Biochemist: The target is NrdI, the class Ib ribonucleoside-diphosphate reductase assembly flavoprotein from an unclassified Corynebacterium.

Its sequence is: MRPRIHYWSSNSRNTAALAGKLTTPTIRLGDDTIDDYTVLMTPTYEMPRQGDFIPRAVRSWLGRNGQWVIGVIGTGNRSFGCTFCQAAHDIADALHVPVLYRCELMGAPADIAAIDTGLRQHWKYLQHLRHPSPTT

The starting nanobody is: QVQLQESGGGLVQAGGSLRLSCAASGTLSSIYDMGWYRQAPGKERELVAGITRSGRTFYADSVKSRFTISRDNAKNTVYLQMNSLKPEDTAVYYCAAIWFSGRGTSYWGQGTQVTVSS

This is the structural model for those sequences.
């Protein structure tokens, strides 16, 4: 029930650096299978050849854990223009979950505050969006 | 930038009703989901009711059947009708524009006090 983030980070390590600044618990994703809600934070694959912006490790992890993802945070470089944070958008569209934030590189203090505060304040709202409670 | 202003709070006897309004500046209705949150002294701020851009509503269990959220996009206003009020509904009520779709910050009103006397 508490806010948490699963992340992947490329060789540039910008997403790992951002994760390290957050007060929200962050977990580097890997081969794990999870059993409770999380937010996914991912960079965009920088040079896709076939329009696939999602890092392979993230795609594999989503195959096991996608039902638990309630929102996506994108990291990226605005120099990519229209593909800035494209992986987050593609994942959010596929899972029918919101893109919560798009953060440039490793984030400024305002980005840290927005992510931490927003997740703390709206965590239950995000759960309702993903799995609405049935009504009688 | 979006600014939110709540109104309609006050003192009411148990069993009574209040209608809270949240007037928004800007283009609120096409961009954000909206919610009402409340915070009682010594407690964490909690979700009371939400309404999506498409009009889907949901409620905390403690207020279900008694409270109704609605929005009027033409007036850029969100409402919370509160019926059958109880002393435990006493709190500061906040309107929120919720920050997803990648645009960054959530927006909050300054809050309006609701006090339910027994």
């Amino acid at each position: 029930m508490r806010p948490r983030i699963h992340y992947w980070s490329s060789n540039s390590r910008n997403t790992a650096a951002l994760a390290g600044k957050l007060t929200t618990p962050t977990i580097r994703l890997g081969d794990d299978t999870i059993d409770d809600y999380t937010v996914l934070m991912t960079p965009t694959y920088e040079m896709p050849r076939q329009g696939d912006f999602i890092p392979r490790a993230v795609r594999s992890w989503l195959g096991r854990n996608g039902q638990w993802v309630i929102g996506v945070i994108g990291t990226g470089n605005r120099s990519f223009g229209c593909t800035f944070c494209q992986a987050a958008h593609d994942i959010a569209d596929a899972l029918h979950v919101p893109v919560l934030y798009r953060c440039e590189l490793m984030g400024a203090p305002a980005d840290i505050a927005a992510i931490d505060t927003g997740l703390r304040q709206h965590w239950k709202y995000l759960q309702h969006l993903r799995h609405p409670s049935p009504t009688t | 930038q979006v600014q939110l202003q709540e109104s309609g709070g006050g003192l009411v006897q148990a069993g009574g009703s209040l209608r809270l309004s949240c007037a928004a500046s800007g283009t609120l209705s096409s961009i954000y989901d909206m919610g009402w949150y409340r915070q009682a002294p010594g407690k964490e701020r909690e979700l009371v009711a939400g309404i999506t851009r498409s009009g889907r509503t949901f409620y905390a269990d403690s207020v279900k059947s008694r409270f109704t959220i609605s929005r009027d996009n033409a007036k850029n206003t969100v409402y919370l009708q509160m019926n059958s009020l109880k002393p435990e509904d006493t709190a500061v009520y906040y309107c929120a524009a919720i920050w997803f779709s990648g645009r960054g910050t959530s927006y909050w009103g300054q809050g309006t006090q609701v006090t339910v006397s027994s």

Structural biologist: All structures and outcomes here are computed predictions, and real binding may differ.

Biochemist: Would D33F, numbering sequentially along the nanobody, be preferred over the starting design?

Structural biologist: No, the start is predicted to bind better, so it stays. Asp33 in CDR1 rests against the target's Tyr125 and hydrogen-bonds to it. Phenylalanine may be too bulky here, but the variant has no reliable pose to confirm that.

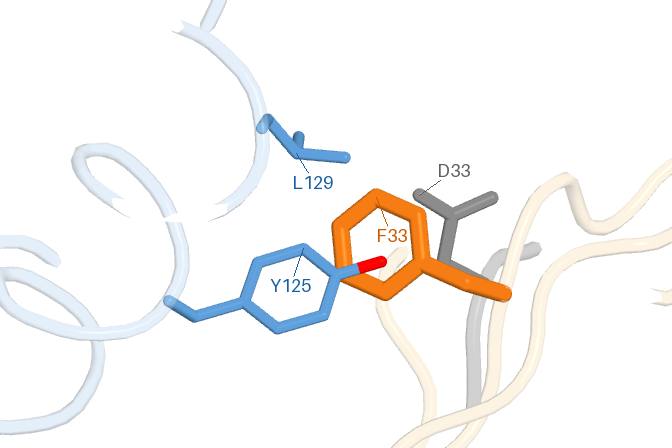
D33F overlaid on the earlier pose, with the old side chain gray, the new one orange and target Tyr125 and Leu129 blue. Dashes in these pictures mark polar contacts in a single prediction; the description keeps to bonds found in a majority of the models.

Biochemist: Give me a call on D33N: keep, cut, or indifferent?

Structural biologist: Keep; predicted binding improves. Asparagine, similar in size but uncharged, still touches target Tyr125 without the hydrogen bond. That tyrosine now bonds to the backbone of binder Met34 and Ile51. Binder Arg56 gains a bond to the target's His128 backbone, while binder Trp108 loses contact with target Gln121. The rearranged bonding may explain the gain.

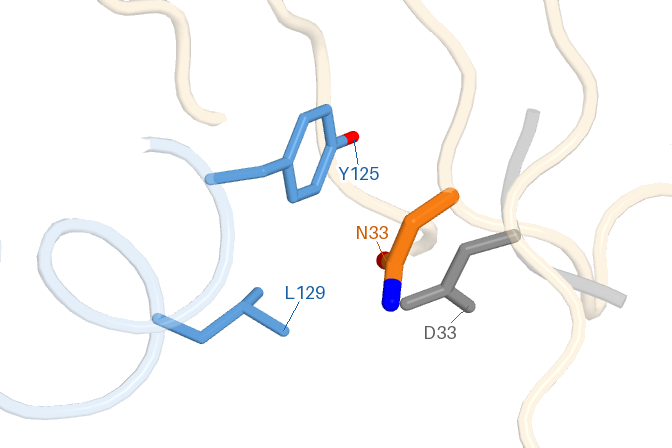
D33N beside target Tyr125 and Leu129.

Biochemist: Is G35L a favourable swap?

Structural biologist: No, it is predicted to be strongly unfavourable and is dropped. Gly35 in CDR1 just grazes target Tyr125, and leucine leaves the pose uncertain. I suspect the absence of a side chain makes room for the tyrosine ring.

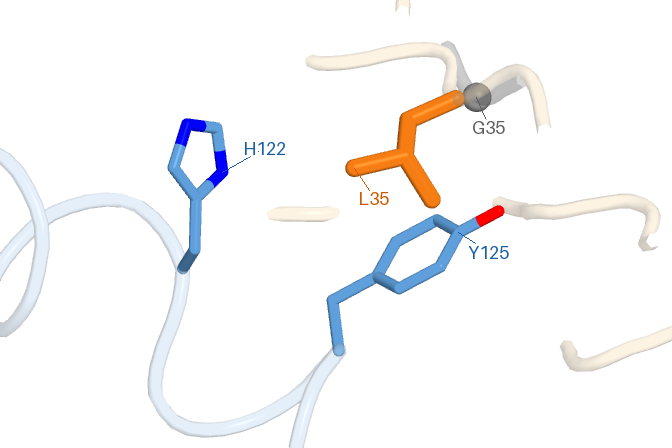
G35L overlaid on the earlier pose, with target His122 and Tyr125.

Biochemist: Are R53S and W99R together likely to hurt the interaction?

Structural biologist: No, they are expected to help, and both carry forward. Neither position, in CDR2 and CDR3 respectively, holds a steady contact just before or after this step, although Trp99 does touch the target in the starting design. Binder Phe100 gains contact with target His122, but the contacts explain little, and neither swap can take the credit alone.

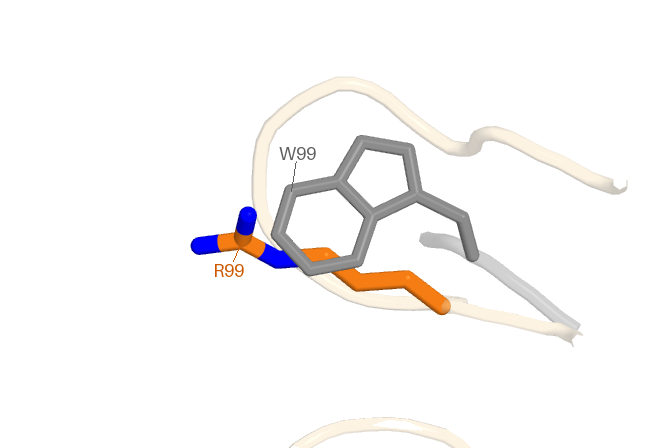
W99R, with no target residue close enough to draw.

Biochemist: Would G104I be preferred over the best design so far?

Structural biologist: Yes, it is predicted to bind far better and is kept. Gly104 in CDR3 only brushes target Leu100. Isoleucine nestles against target Leu100 and Gly118 and forms a backbone hydrogen bond with that leucine. Binder Gly102 and Arg103 also gain backbone bonds, to target Arg102 and Leu100 respectively. Binder Trp108 regains target Gln121, while binder Phe100 leaves target Tyr125. Isoleucine is hydrophobic and beta-branched, so it plausibly covers a nonpolar patch while favouring an extended backbone that pairs with the target's.

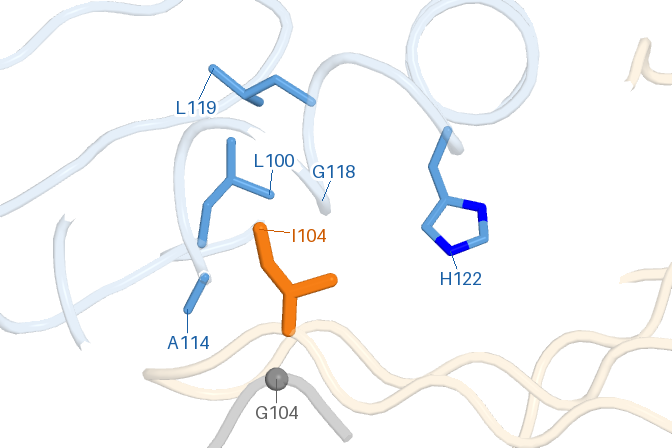
G104I among target Leu100, Ala114, Gly118, Leu119 and His122.

Biochemist: What's the call on N33D: keep, cut, or indifferent?

Structural biologist: Indifferent; predicted binding is flat, so Asn33 stays. Both residues lie against target Tyr125. Asparagine's earlier advantage apparently depends on the rest of the design, so I wouldn't infer that this site rejects a charge.

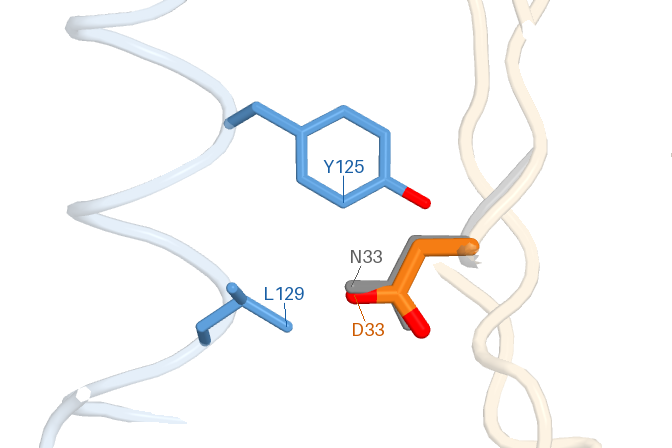
N33D beside target Tyr125 and Leu129.

Biochemist: Could you say whether R103K is favourable?

Structural biologist: It is neutral in the prediction, and Arg103 stays. Either CDR3 residue leans on target Tyr101 and bonds backbone to backbone with target Leu100. Both are long and positively charged, which probably makes them interchangeable.

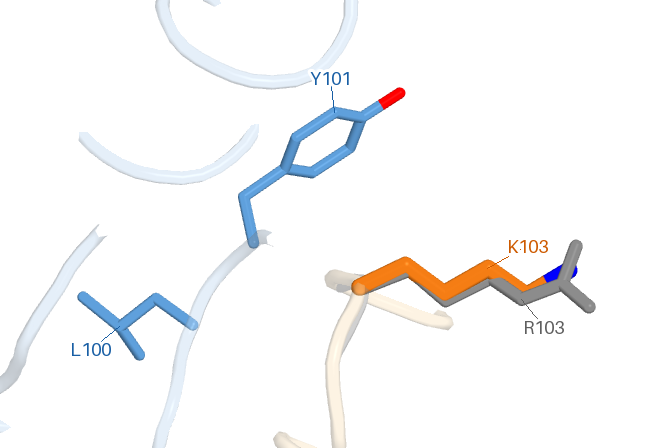
R103K beside target Leu100 and Tyr101.

Biochemist: Is S53R with I104L likely to hurt?

Structural biologist: Yes, the pair weakens predicted binding and is dropped. Binder position 53 has no lasting contact either way. Leu104 keeps target Leu100 and Gly118 and adds Ile115 and Leu119, but loses the backbone bond to Leu100. That bond may matter more than the extra packing, though this step cannot separate the two swaps.

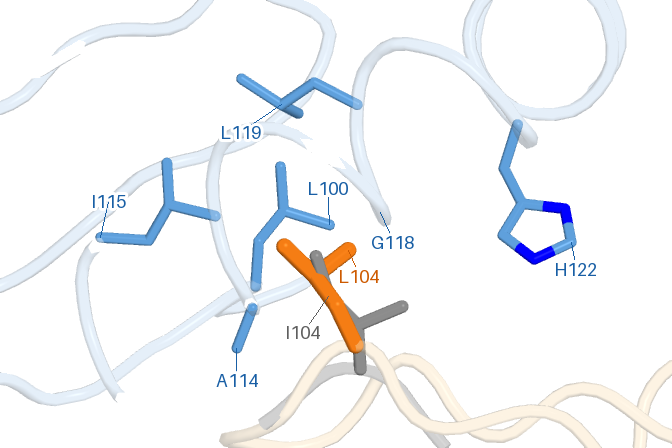
I104L among target Leu100, Ile115, Gly118 and Leu119.

Biochemist: Would S101Q be preferred for engaging the target?

Structural biologist: No; neither version is predicted to bind better, so Ser101 remains. Both residues at this CDR3 position only skim target Val99, and the longer side chain finds no new partner.

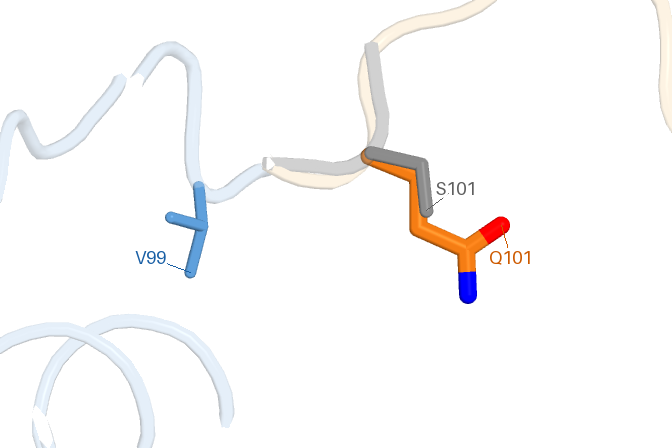
S101Q beside target Val99.

Biochemist: Keep, cut, or indifferent on S54T with R99Q?

Structural biologist: Indifferent; computed binding is about the same, and neither is adopted. Position 54 in CDR2 and position 99 in CDR3 make no consistent target contact before or after, which fits that result.

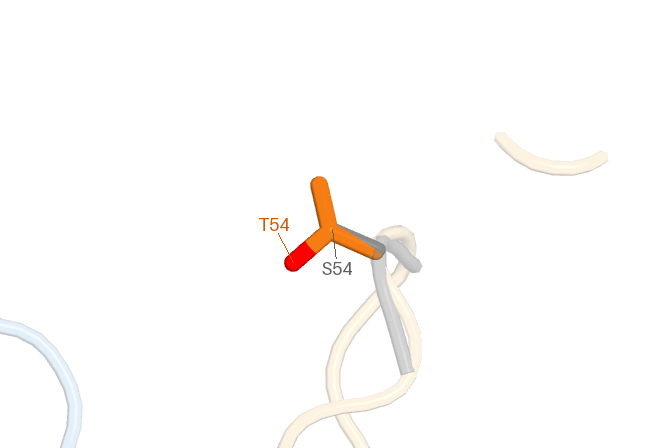
S54T, with no target residue close enough to draw.

Biochemist: Is G35E favourable for binding?

Structural biologist: No, it is predicted to be far worse, so Gly35 stays. Glycine's light touch on target Tyr125 gives way to a complex with no dependable pose. Since nonpolar leucine and charged glutamate both fare badly, lack of space is the likelier cause.

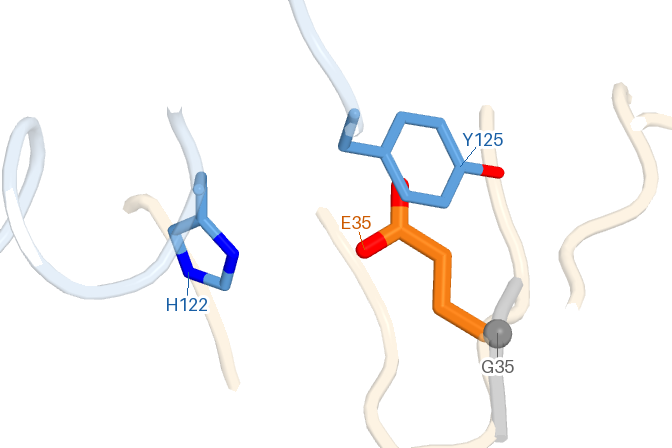
G35E overlaid on the earlier pose, with target His122 and Tyr125.

Biochemist: Is I51V likely to hurt the interaction?

Structural biologist: No, the modelled interaction stays about the same, and Ile51 is retained. This CDR2 residue bonds to target Tyr125 through its backbone, which the smaller valine does too.

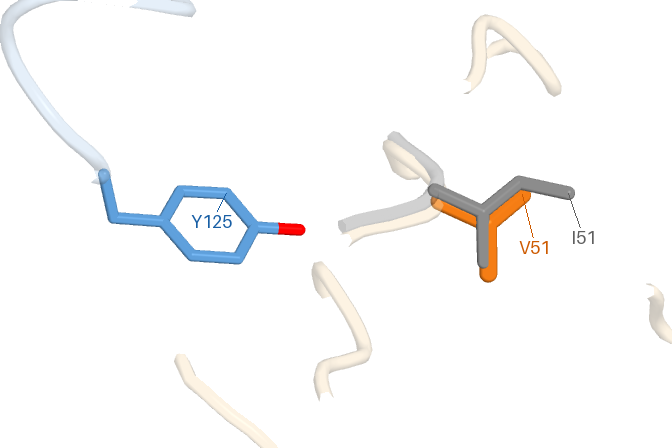
I51V beside target Tyr125.

Biochemist: Would S106H be preferred over the best design so far?

Structural biologist: No; neither has a predicted edge, so Ser106 stays. In CDR3, that serine hydrogen-bonds to target His122. Histidine keeps the bond, presses against His122 and also bonds to target Gln121. However, binder Arg103 loses its backbone bond to target Leu100, and binder Trp108 loses Gln121. The gains and losses may cancel.

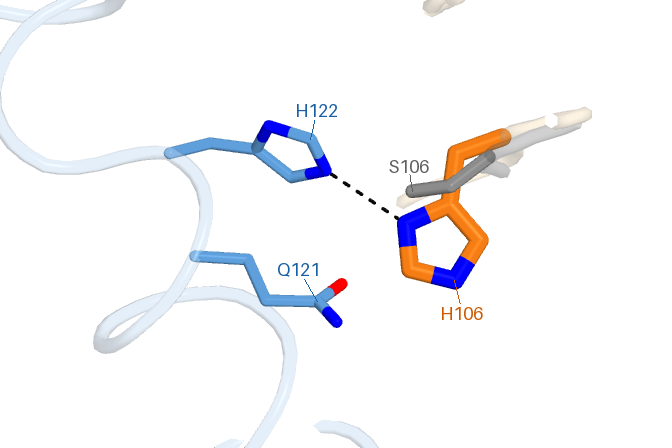
S106H beside target Gln121 and His122.

Biochemist: Give me a call on I104E.

Structural biologist: Cut; predicted binding worsens sharply. Glutamate keeps the backbone bond to target Leu100 and the contact with Gly118, and adds a hydrogen bond to target His122. But packing against Leu100 disappears, as does binder Arg103's backbone bond to it. A new hydrogen bond probably cannot repay the cost of putting a charge on this nonpolar patch.

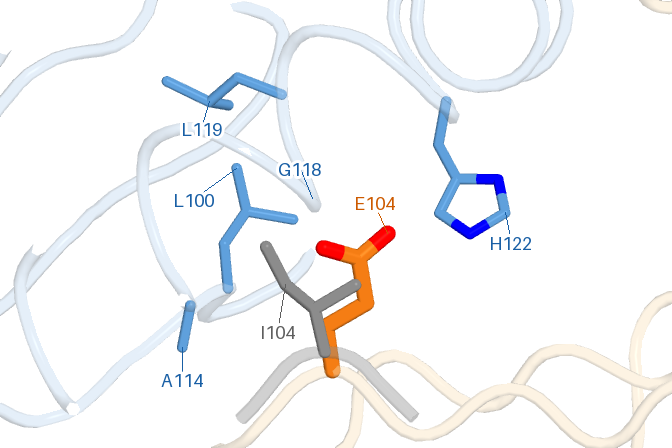
I104E among target Leu100, Ala114, Gly118, Leu119 and His122.

Biochemist: Is G102S a favourable swap?

Structural biologist: It is predicted to be neutral, so Gly102 stays. Serine preserves this CDR3 position's backbone bonds to target Val99 and Arg102 and adds packing against the arginine. Binder Phe100 regains target Tyr125, while binder Arg103 loses its backbone bond to target Leu100, perhaps an even trade.

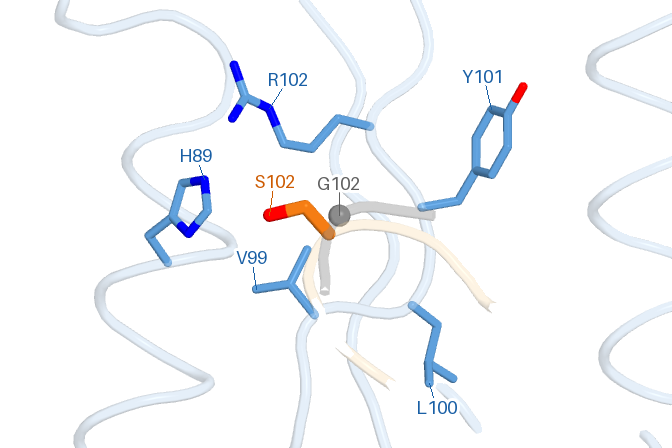
G102S near target His89, Val99, Leu100, Tyr101 and Arg102.

Biochemist: Which design comes out best overall?

Structural biologist: The one carrying D33N, R53S, W99R and G104I. It is predicted to bind far better than the start, with a confidently modelled interface.

Its sequence is: QVQLQESGGGLVQAGGSLRLSCAASGTLSSIYNMGWYRQAPGKERELVAGITSSGRTFYADSVKSRFTISRDNAKNTVYLQMNSLKPEDTAVYYCAAIRFSGRITSYWGQGTQVTVSS

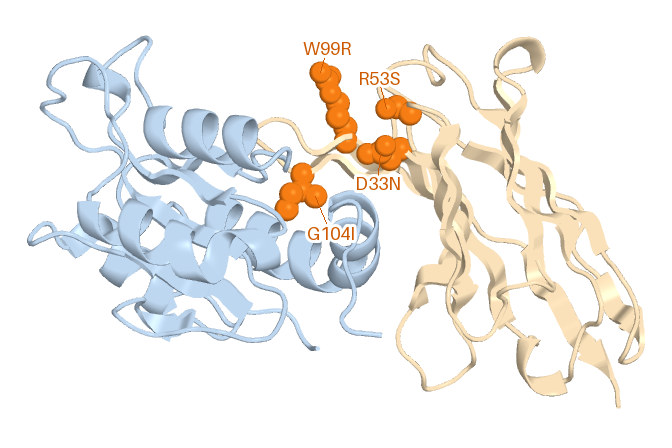
The whole final complex, with the target pale blue, the binder pale orange and side chains that differ from the start as orange spheres.

Biochemist: So what does this target want from a binder?

Structural biologist: The predictions favour a CDR3 whose backbone at positions 102 to 104 pairs with target Val99, Leu100 and Arg102. Position 104 does best with hydrophobic, beta-branched isoleucine. Nearby, the binder's aromatic Phe100 covers target Pro98, Leu100, His122, Leu126 and Leu129.

They also favour a close fit around the target helix bearing His122 and Tyr125. The histidine hydrogen-bonds with binder Tyr37 and Ser106 and meets Ile98 and Trp108. The tyrosine lies against binder Leu47, Phe58 and Ile98 and bonds to the backbone at 34 and 51. It seems to want a small polar residue at 33 and glycine at 35. Binder Glu44 adds a salt bridge to target Arg120, though no swap probes the framework contacts, Ile98 or Phe100.

The predictions argue against phenylalanine at binder position 33, bulk at 35, and glycine or a negative charge at 104. The swaps tried at 51, 101, 102, 103 and 106 make little difference, even where they add contacts.